Shaping a nanobody against an archaeal polyketide cyclase

The most distinctive residue of this site was a tryptophan in a short loop between two strands of the target, an archaeal polyketide cyclase. The starting nanobody wrapped around it. All structures here were modeled, and the outcomes are predictions drawn from those models rather than measurements.

Target sequence: MVNVFNLTMIEKTFEIRARPEKIWSIIADRQGIPKLQPNILEVEVDPPGLASVGQKFTFTYRIWGREVKVFGEHVEVIPHRMLKSKQLPQGMFKGFEDTMKLEGFDHLTRVTTMG

Starting nanobody: QVQLVESGGGLVQAGGSLRLSCAVSGRIDGNPPLGWFRQAPGKEREFVATIVEFLNMPLYADSVKGRFTISRDTAKNMVFLQMNSLKIEDTALYYCAVELPRNPLLNSITGEPDYWGQGTQVTVSS

Backbone model:
């Protein structure tokens, strides 16, 4: 028995004072994320451009002095509303899937993440 | 205000095992990086293990890989370190650490711990 992870579905909800389209323009531009998060050193995508179904990505993180590469693919993309991605298995890790949903209310957007 | 309380340290013979526990009290949103560092006498504090918050994936220092196993009970805000095949070189004060996210939209963190426990002593004898 080697490196068993207990996967738990965790749902978090919070609100942002911005329209869903503005939030989407930030999260769907995966290659732009390192400019916003110093611990994310690099993001590569294929094909280039905004998040799309089947787009593959590689994130390079620095966490507590360690560099970690994470590989994944966007599996469902509904512009301004939902982004679902899966993280590919790496060695002993089985991978997992996460979902981000955006719901607009006047000048607020409710963001729900499930992973 | 976040507090971390370690337990499970003690004296053990080389080749033995210990299990460390860390209870996190206070408000913790999300699944932040939570894990372990250690400091031997006369040495700098060094990374041991952590679980990457949004992947639920462990990271280990090379010196402990294959011997130590980190695990987490997210519902109870606890992390554990199972230490097997202990060596004299593992003797150290073991610290629990956590980094809280700054922006949940992007899992925005700095990549350095924010809070530390007081430590639990692990002593490995021959």
């Amino acid at each position: 028995m080697v490196n068993v992870f207990n996967l738990t579905m965790i749902e978090k909800t919070f609100e942002i004072r911005a329209r869903p389209e503005k939030i989407w323009s930030i999260i769907a531009d995966r290659q732009g994320i390192p400019k916003l998060q110093p611990n994310i050193l690099e993001v590569e995508v294929d094909p280039p451009g905004l998040a799309s179904v089947g787009q593959k990505f590689t994130f390079t993180y620095r966490i507590w002095g360690r560099e970690v590469k994470v590989f994944g693919e966007h599996v469902e993309v509904i512009p301004h509303r939902m982004l679902k991605s899966k993280q590919l298995p790496q060695g002993m890790f089985k991978g997992f899937e996460d979902t981000m949903k955006l719901e607009g209310f006047d000048h607020l957007t409710r963001v729900t993440t499930m992973g | 205000q976040v507090q971390l309380v370690e337990s499970g340290g003690g004296l053990v013979q080389a080749g033995g095992s210990l299990r460390l526990s860390c209870a996190v009290s206070g408000r913790i949103d999300g699944n932040p990086p939570l894990g372990w560092f250690r400091q031997a006498p006369g040495k700098e504090r060094e990374f041991v293990a952590t679980i990457v918050e949004f992947l639920n994936m462990p990271l280990y220092a090379d010196s402990v890989k294959g011997r130590f196993t980190i695990s987490r009970d997210t519902a109870k805000n606890m992390v554990f370190l199972q230490m097997n095949s202990l060596k004299i070189e593992d003797t150290a004060l073991y610290y629990c650490a956590v980094e809280l996210p700054r922006n949940p939209l992007l899992n925005s963190i700095t990549g350095e711990p924010d809070y530390w426990g007081q430590g639990t002593q692990v002593t490995v004898s021959s």

Numbering runs sequentially along each chain, without an antibody scheme. The target's tryptophan, W64, was surrounded by binder residues P33, F37, F47, T50, A97, E99 and P113. CDR2 lay along the flanking strands, while L105 of CDR3 reached into a hydrophobic patch formed by the target's F14, I16, I23, I27 and M100. Each round altered the working design, the best so far, and was compared with it.

The first round made P33V in CDR1, and it came out ahead in the prediction. Proline and valine both rested against the target's W64, so the visible differences lay elsewhere. Binder N31 gained a hydrogen bond to target K12, the backbone of binder L55 gained one to target Q87, and binder N56 met target F93. Releasing the proline's backbone constraint may have let the loops settle while keeping a small nonpolar group beside the tryptophan. V33 was kept.

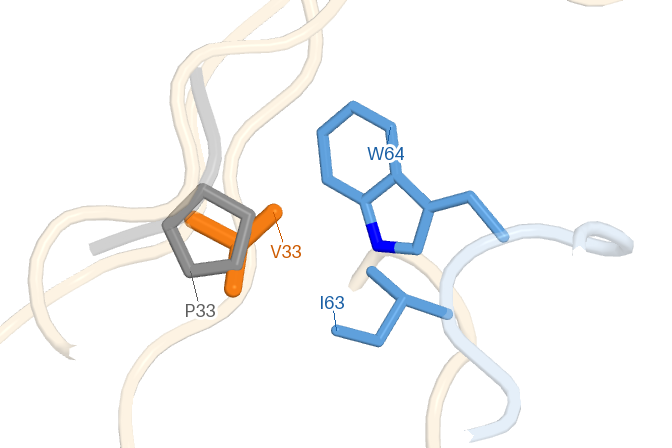
P33V beside target I63 and W64, with the old side chain in gray, the new one in orange and target residues in blue. Throughout, dashed lines are the polar contacts of just the one model drawn; only those that persist from model to model count as bonds in the text.

Round two, M57R in CDR2, was predicted to improve binding. Methionine had leaned on the target's F93; arginine did the same and added a hydrogen bond to target Q87, although the new contacts of binder L55 and N56 disappeared. A long aliphatic stem with a polar tip probably suited a spot where an aromatic ring neighbors an amide. R57 joined the working design.

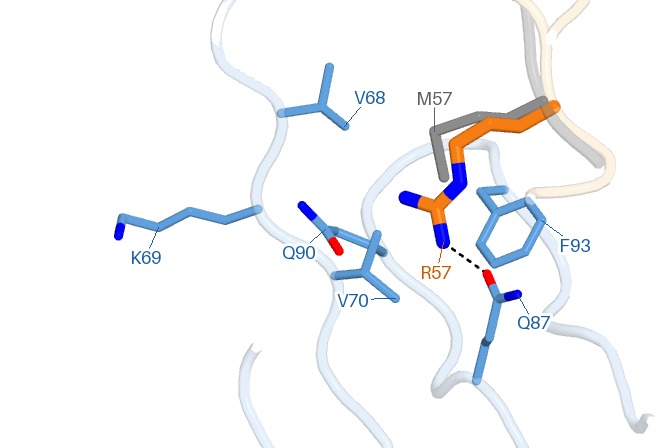
M57R with target V68, V70, Q87, Q90 and F93.

Round three tried R57H at the same position, and predicted affinity fell. Histidine still lay against target F93 but made no bond to Q87, presumably for lack of reach. With the methionine result, this suggested that the polar contact was what distinguished arginine, which stayed.

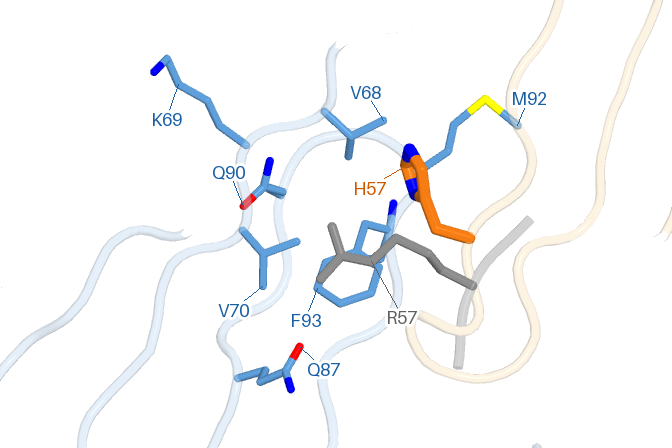
R57H with target Q87, Q90, M92 and F93.

Round four paired L55Y in CDR2 with L105I in CDR3 and was computed to be strongly unfavorable. Binder L55 had sat against target Y61 and V70, whereas tyrosine only grazed Q87. At position 105, isoleucine retained target F14 and I16 but lost I23, I27 and M100, perhaps because a side chain branching nearer the backbone could not fill the patch. Binder R57 also lost its bond to target Q87. The damage could not be assigned to either change alone, and both leucines remained.

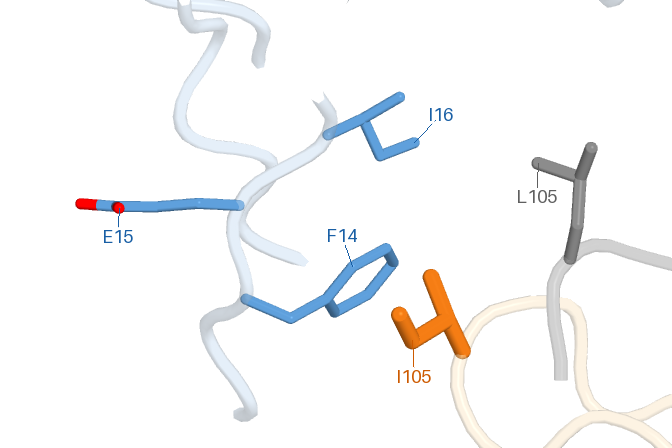
L105I with target F14, E15 and I16, the old binder laid onto the new pose.

In round five, N56H in CDR2 left predicted affinity about where it was. Asparagine had touched the target's F96, histidine touched both F93 and F96, and binder L55 picked up target V68. The extra contact brought no evident benefit, so the working design kept asparagine.

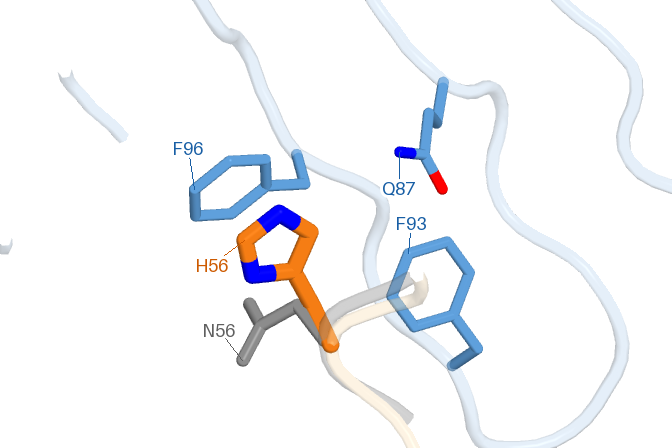
N56H with target Q87, F93 and F96.

Round six introduced I109A in CDR3, which was inferior by the score. Isoleucine had rested on target N39, while alanine only brushed the loop from Q37 to N39. Binder L59 gained target I63, but the bond from binder R57 to target Q87 was lost. A methyl group was probably too small to brace CDR3 here, and I109 stayed.

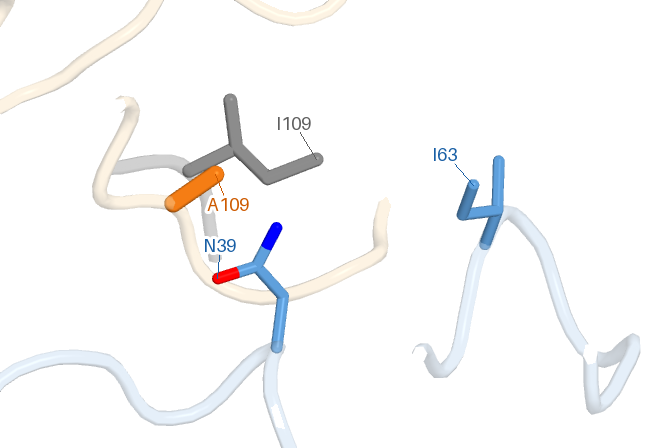
I109A with target N39 and I63.

With F54D in CDR2, round seven came out behind in the prediction. Phenylalanine had covered the target's Y61 and I63; aspartate gave up both and made a backbone hydrogen bond to Q87. Binder R57 shifted from target Q87 to the backbone of K69, and CDR3 rearranged its contacts with target Q37. The new polar bonds apparently did not repay the loss of a ring against a hydrophobic surface, and the change was dropped.

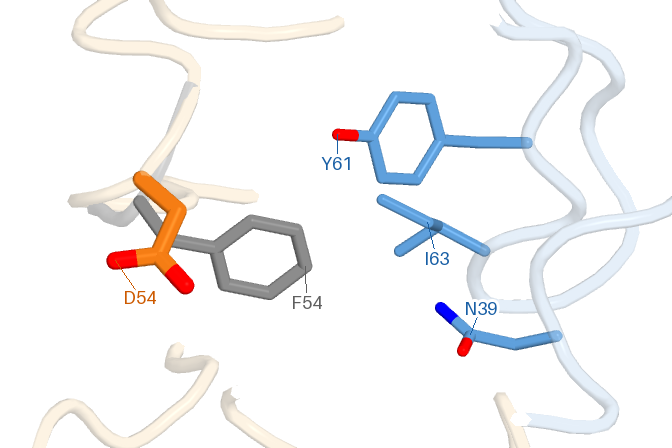
F54D with target N39, Y61 and I63.

Round eight, E112D in CDR3, was computed to be roughly neutral. Glutamate had only skimmed target W64, and aspartate skimmed W64 and R62 without forming a salt bridge. Shortening so peripheral a side chain seemed to matter little, and E112 was retained.

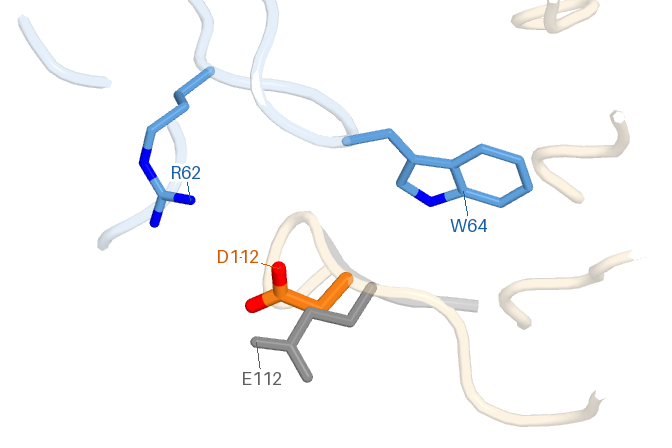
E112D with target R62 and W64.

Round nine made N56L, which was predicted to impair binding. Leucine touched target F96 as asparagine had, but the neighboring binder R57 lost its bond to target Q87. Since histidine had been tolerated, the position may prefer a polar group despite the nearby aromatics. Leucine was not adopted.

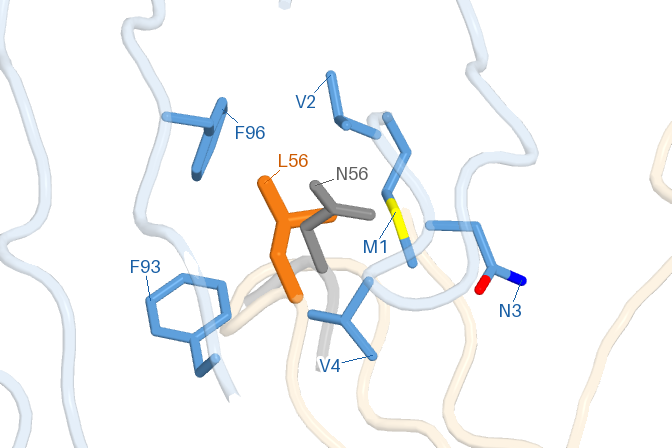
N56L with target F93, F96 and the N-terminal residues M1 to V4.

Round ten placed V98P at the base of CDR3, and predicted affinity fell sharply. Neither residue had more than glancing contact with target W64, but the adjacent binder A97 lost its contact with that ring, while the backbone of binder I109 gained a bond to target N39. Proline lacks an amide hydrogen and restricts the backbone, so it may have distorted the strand supporting the tryptophan's pocket. Valine stayed.

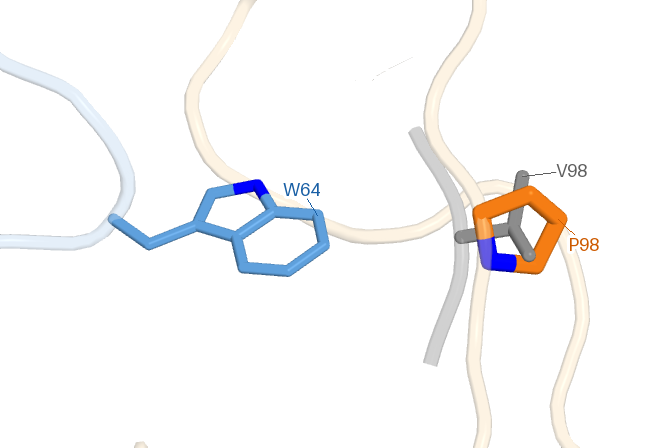
V98P with target W64.

Round eleven, N103D in CDR3, was superior by the score. Neither asparagine nor aspartate made a persistent contact with the target. A close approach of like charges, binder K65 and target R66, disappeared, but it lay away from the change, and the contacts did not really explain the gain. D103 was carried forward.

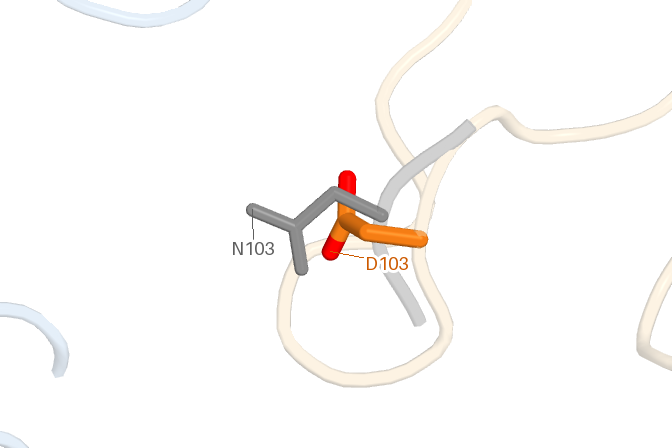
N103D, with no target residue close enough to be drawn.

In round twelve, F54T was computed to be unfavorable. Threonine lost the phenylalanine's contact with target Y61 and only grazed Q87, and binder K65 again approached target R66. As with aspartate, a small polar residue seemed a poor substitute for the ring, so F54 remained.

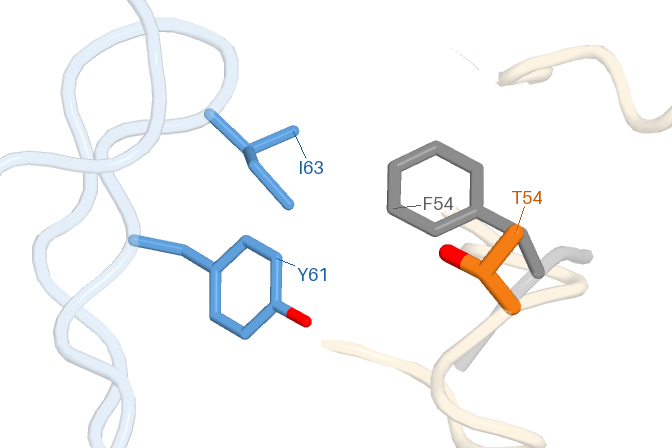
F54T with target Y61 and I63.

Round thirteen tried N107Y in CDR3 and came out far behind in the prediction. Asparagine had been in slight contact with target Q37, and tyrosine was in equally slight contact with T113. That hardly accounted for so large a drop, though a bulky ring may have disturbed the turn that presents binder L105. The change was discarded.

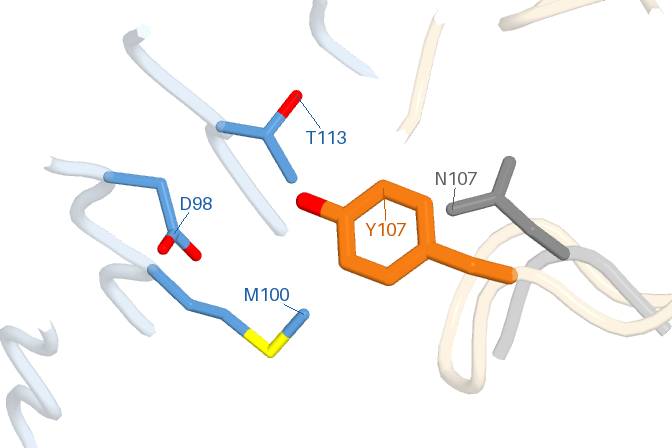
N107Y with target D98, M100 and T113.

Round fourteen combined N56R and P58T in CDR2, and predicted affinity rose. Arginine kept the contact with target F96 and added a hydrogen bond to the backbone of G115, at the end of the target chain shown. Position 58 had no lasting target contact as either proline or threonine. The new bond was a plausible explanation, consistent with a polar preference at 56, but removing the proline could also have helped, and neither change was tested alone. Both entered the working design.

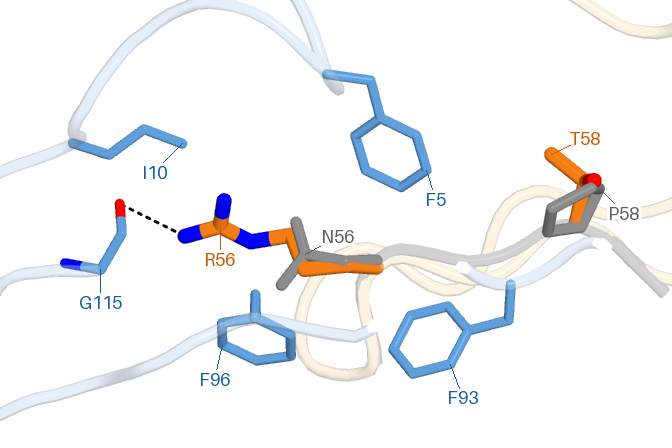
N56R and P58T with target F5, I10, F93, F96 and G115.

Round fifteen, G35F in CDR1, was predicted to impair binding severely. Glycine had scarcely met target W64, and phenylalanine pressed directly against it. However, binder V33 and T50 lost W64, and binder F47 lost target R66, despite some new contacts from binder L59 and CDR3. The missing side chain had probably provided the space that the tryptophan occupied, so G35 was kept.

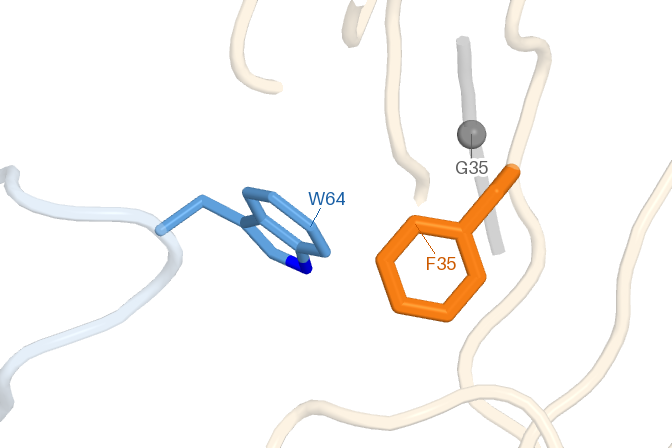
G35F with target W64.

In round sixteen, E112I was essentially level by the score. Isoleucine skimmed target W64 just as glutamate had, and binder R57 gained a contact with target V70. With acidic and hydrophobic residues faring alike, the position looked permissive. The working design was unchanged.

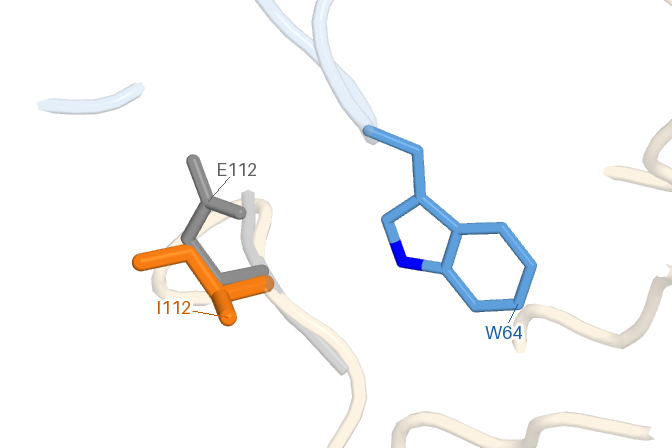
E112I with target W64.

Round seventeen brought T50F and F54W together in CDR2 and came out about even in the prediction. Threonine had touched only target W64, whereas F50 spread over I63, W64, R66 and V68, and binder V33 gained I63 too. Meanwhile W54 held target Y61 only loosely, and the backbone of binder Y60 lost its bond to target R66. Gains and losses may have canceled, but the changes were not separated, and neither was kept.

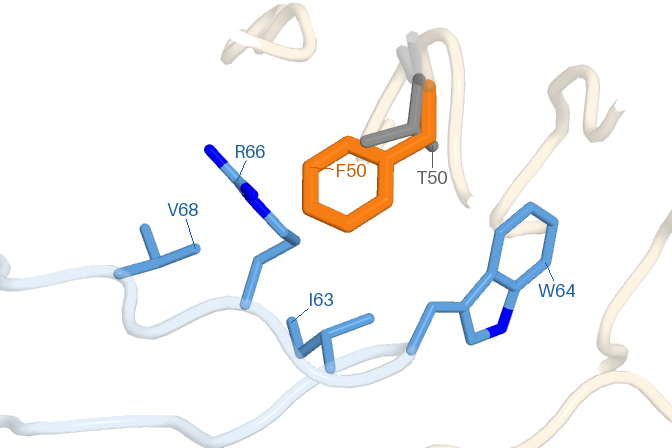
T50F with target I63, W64, R66 and V68.

Round eighteen made I109S, and predicted affinity fell. Isoleucine had lain against target N39 and I63. Serine bonded to N39 through both backbone and side chain but lost I63, while binder L106 gained target I33 and Q37. Together with alanine, this suggested that nonpolar bulk mattered more here than hydrogen bonding, and I109 stayed.

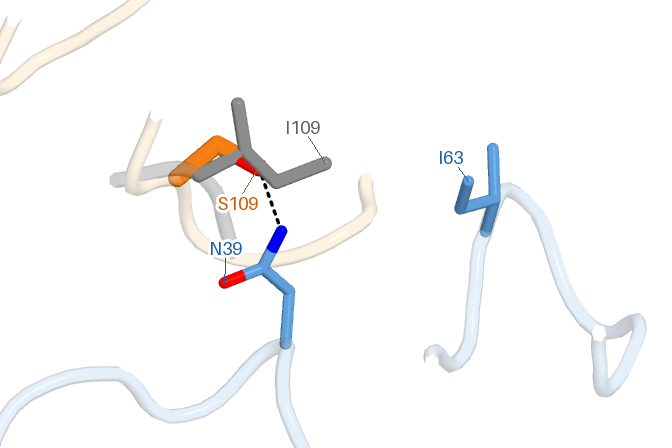
I109S with target N39 and I63.

The best design overall was the one from round fourteen, carrying P33V, N56R, M57R, P58T and N103D. It was far superior to the start by the score, and its interface was modeled with confidence.

Final nanobody: QVQLVESGGGLVQAGGSLRLSCAVSGRIDGNPVLGWFRQAPGKEREFVATIVEFLRRTLYADSVKGRFTISRDTAKNMVFLQMNSLKIEDTALYYCAVELPRDPLLNSITGEPDYWGQGTQVTVSS

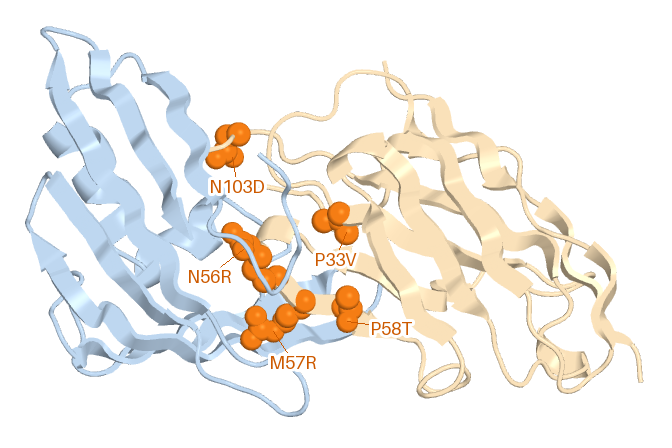
The whole final complex, with the target in pale blue, the binder in pale orange and side chains differing from the start as orange spheres.

Against this target, the predictions favored a snug pocket for W64, lined by binder V33, F37, F47, T50, A97, E99 and P113, with glycine at 35 leaving room and valine at 98 supporting it. Around that pocket they favored nonpolar bulk: phenylalanine at 54 against target Y61 and isoleucine at 109 against target N39 and I63. Leucines at 55, against target Y61 and V70, and at 105, in the target's hydrophobic patch, also carried the interface, though they were only tested together.

At the aromatic edge of the site, the favored design used long side chains with polar tips. Binder R57 lay on target F93 and bonded to Q87 and Q90, and binder R56, introduced with T58, lay on target F96 and reached G115. Aspartate was preferred at 103 for unclear reasons, while 112 tolerated both substitutions tried. The predictions argued against a bulky ring at 35 or 107, proline at 98, leucine at 56, histidine at 57, and small residues at 54 or 109, even when these offered new hydrogen bonds.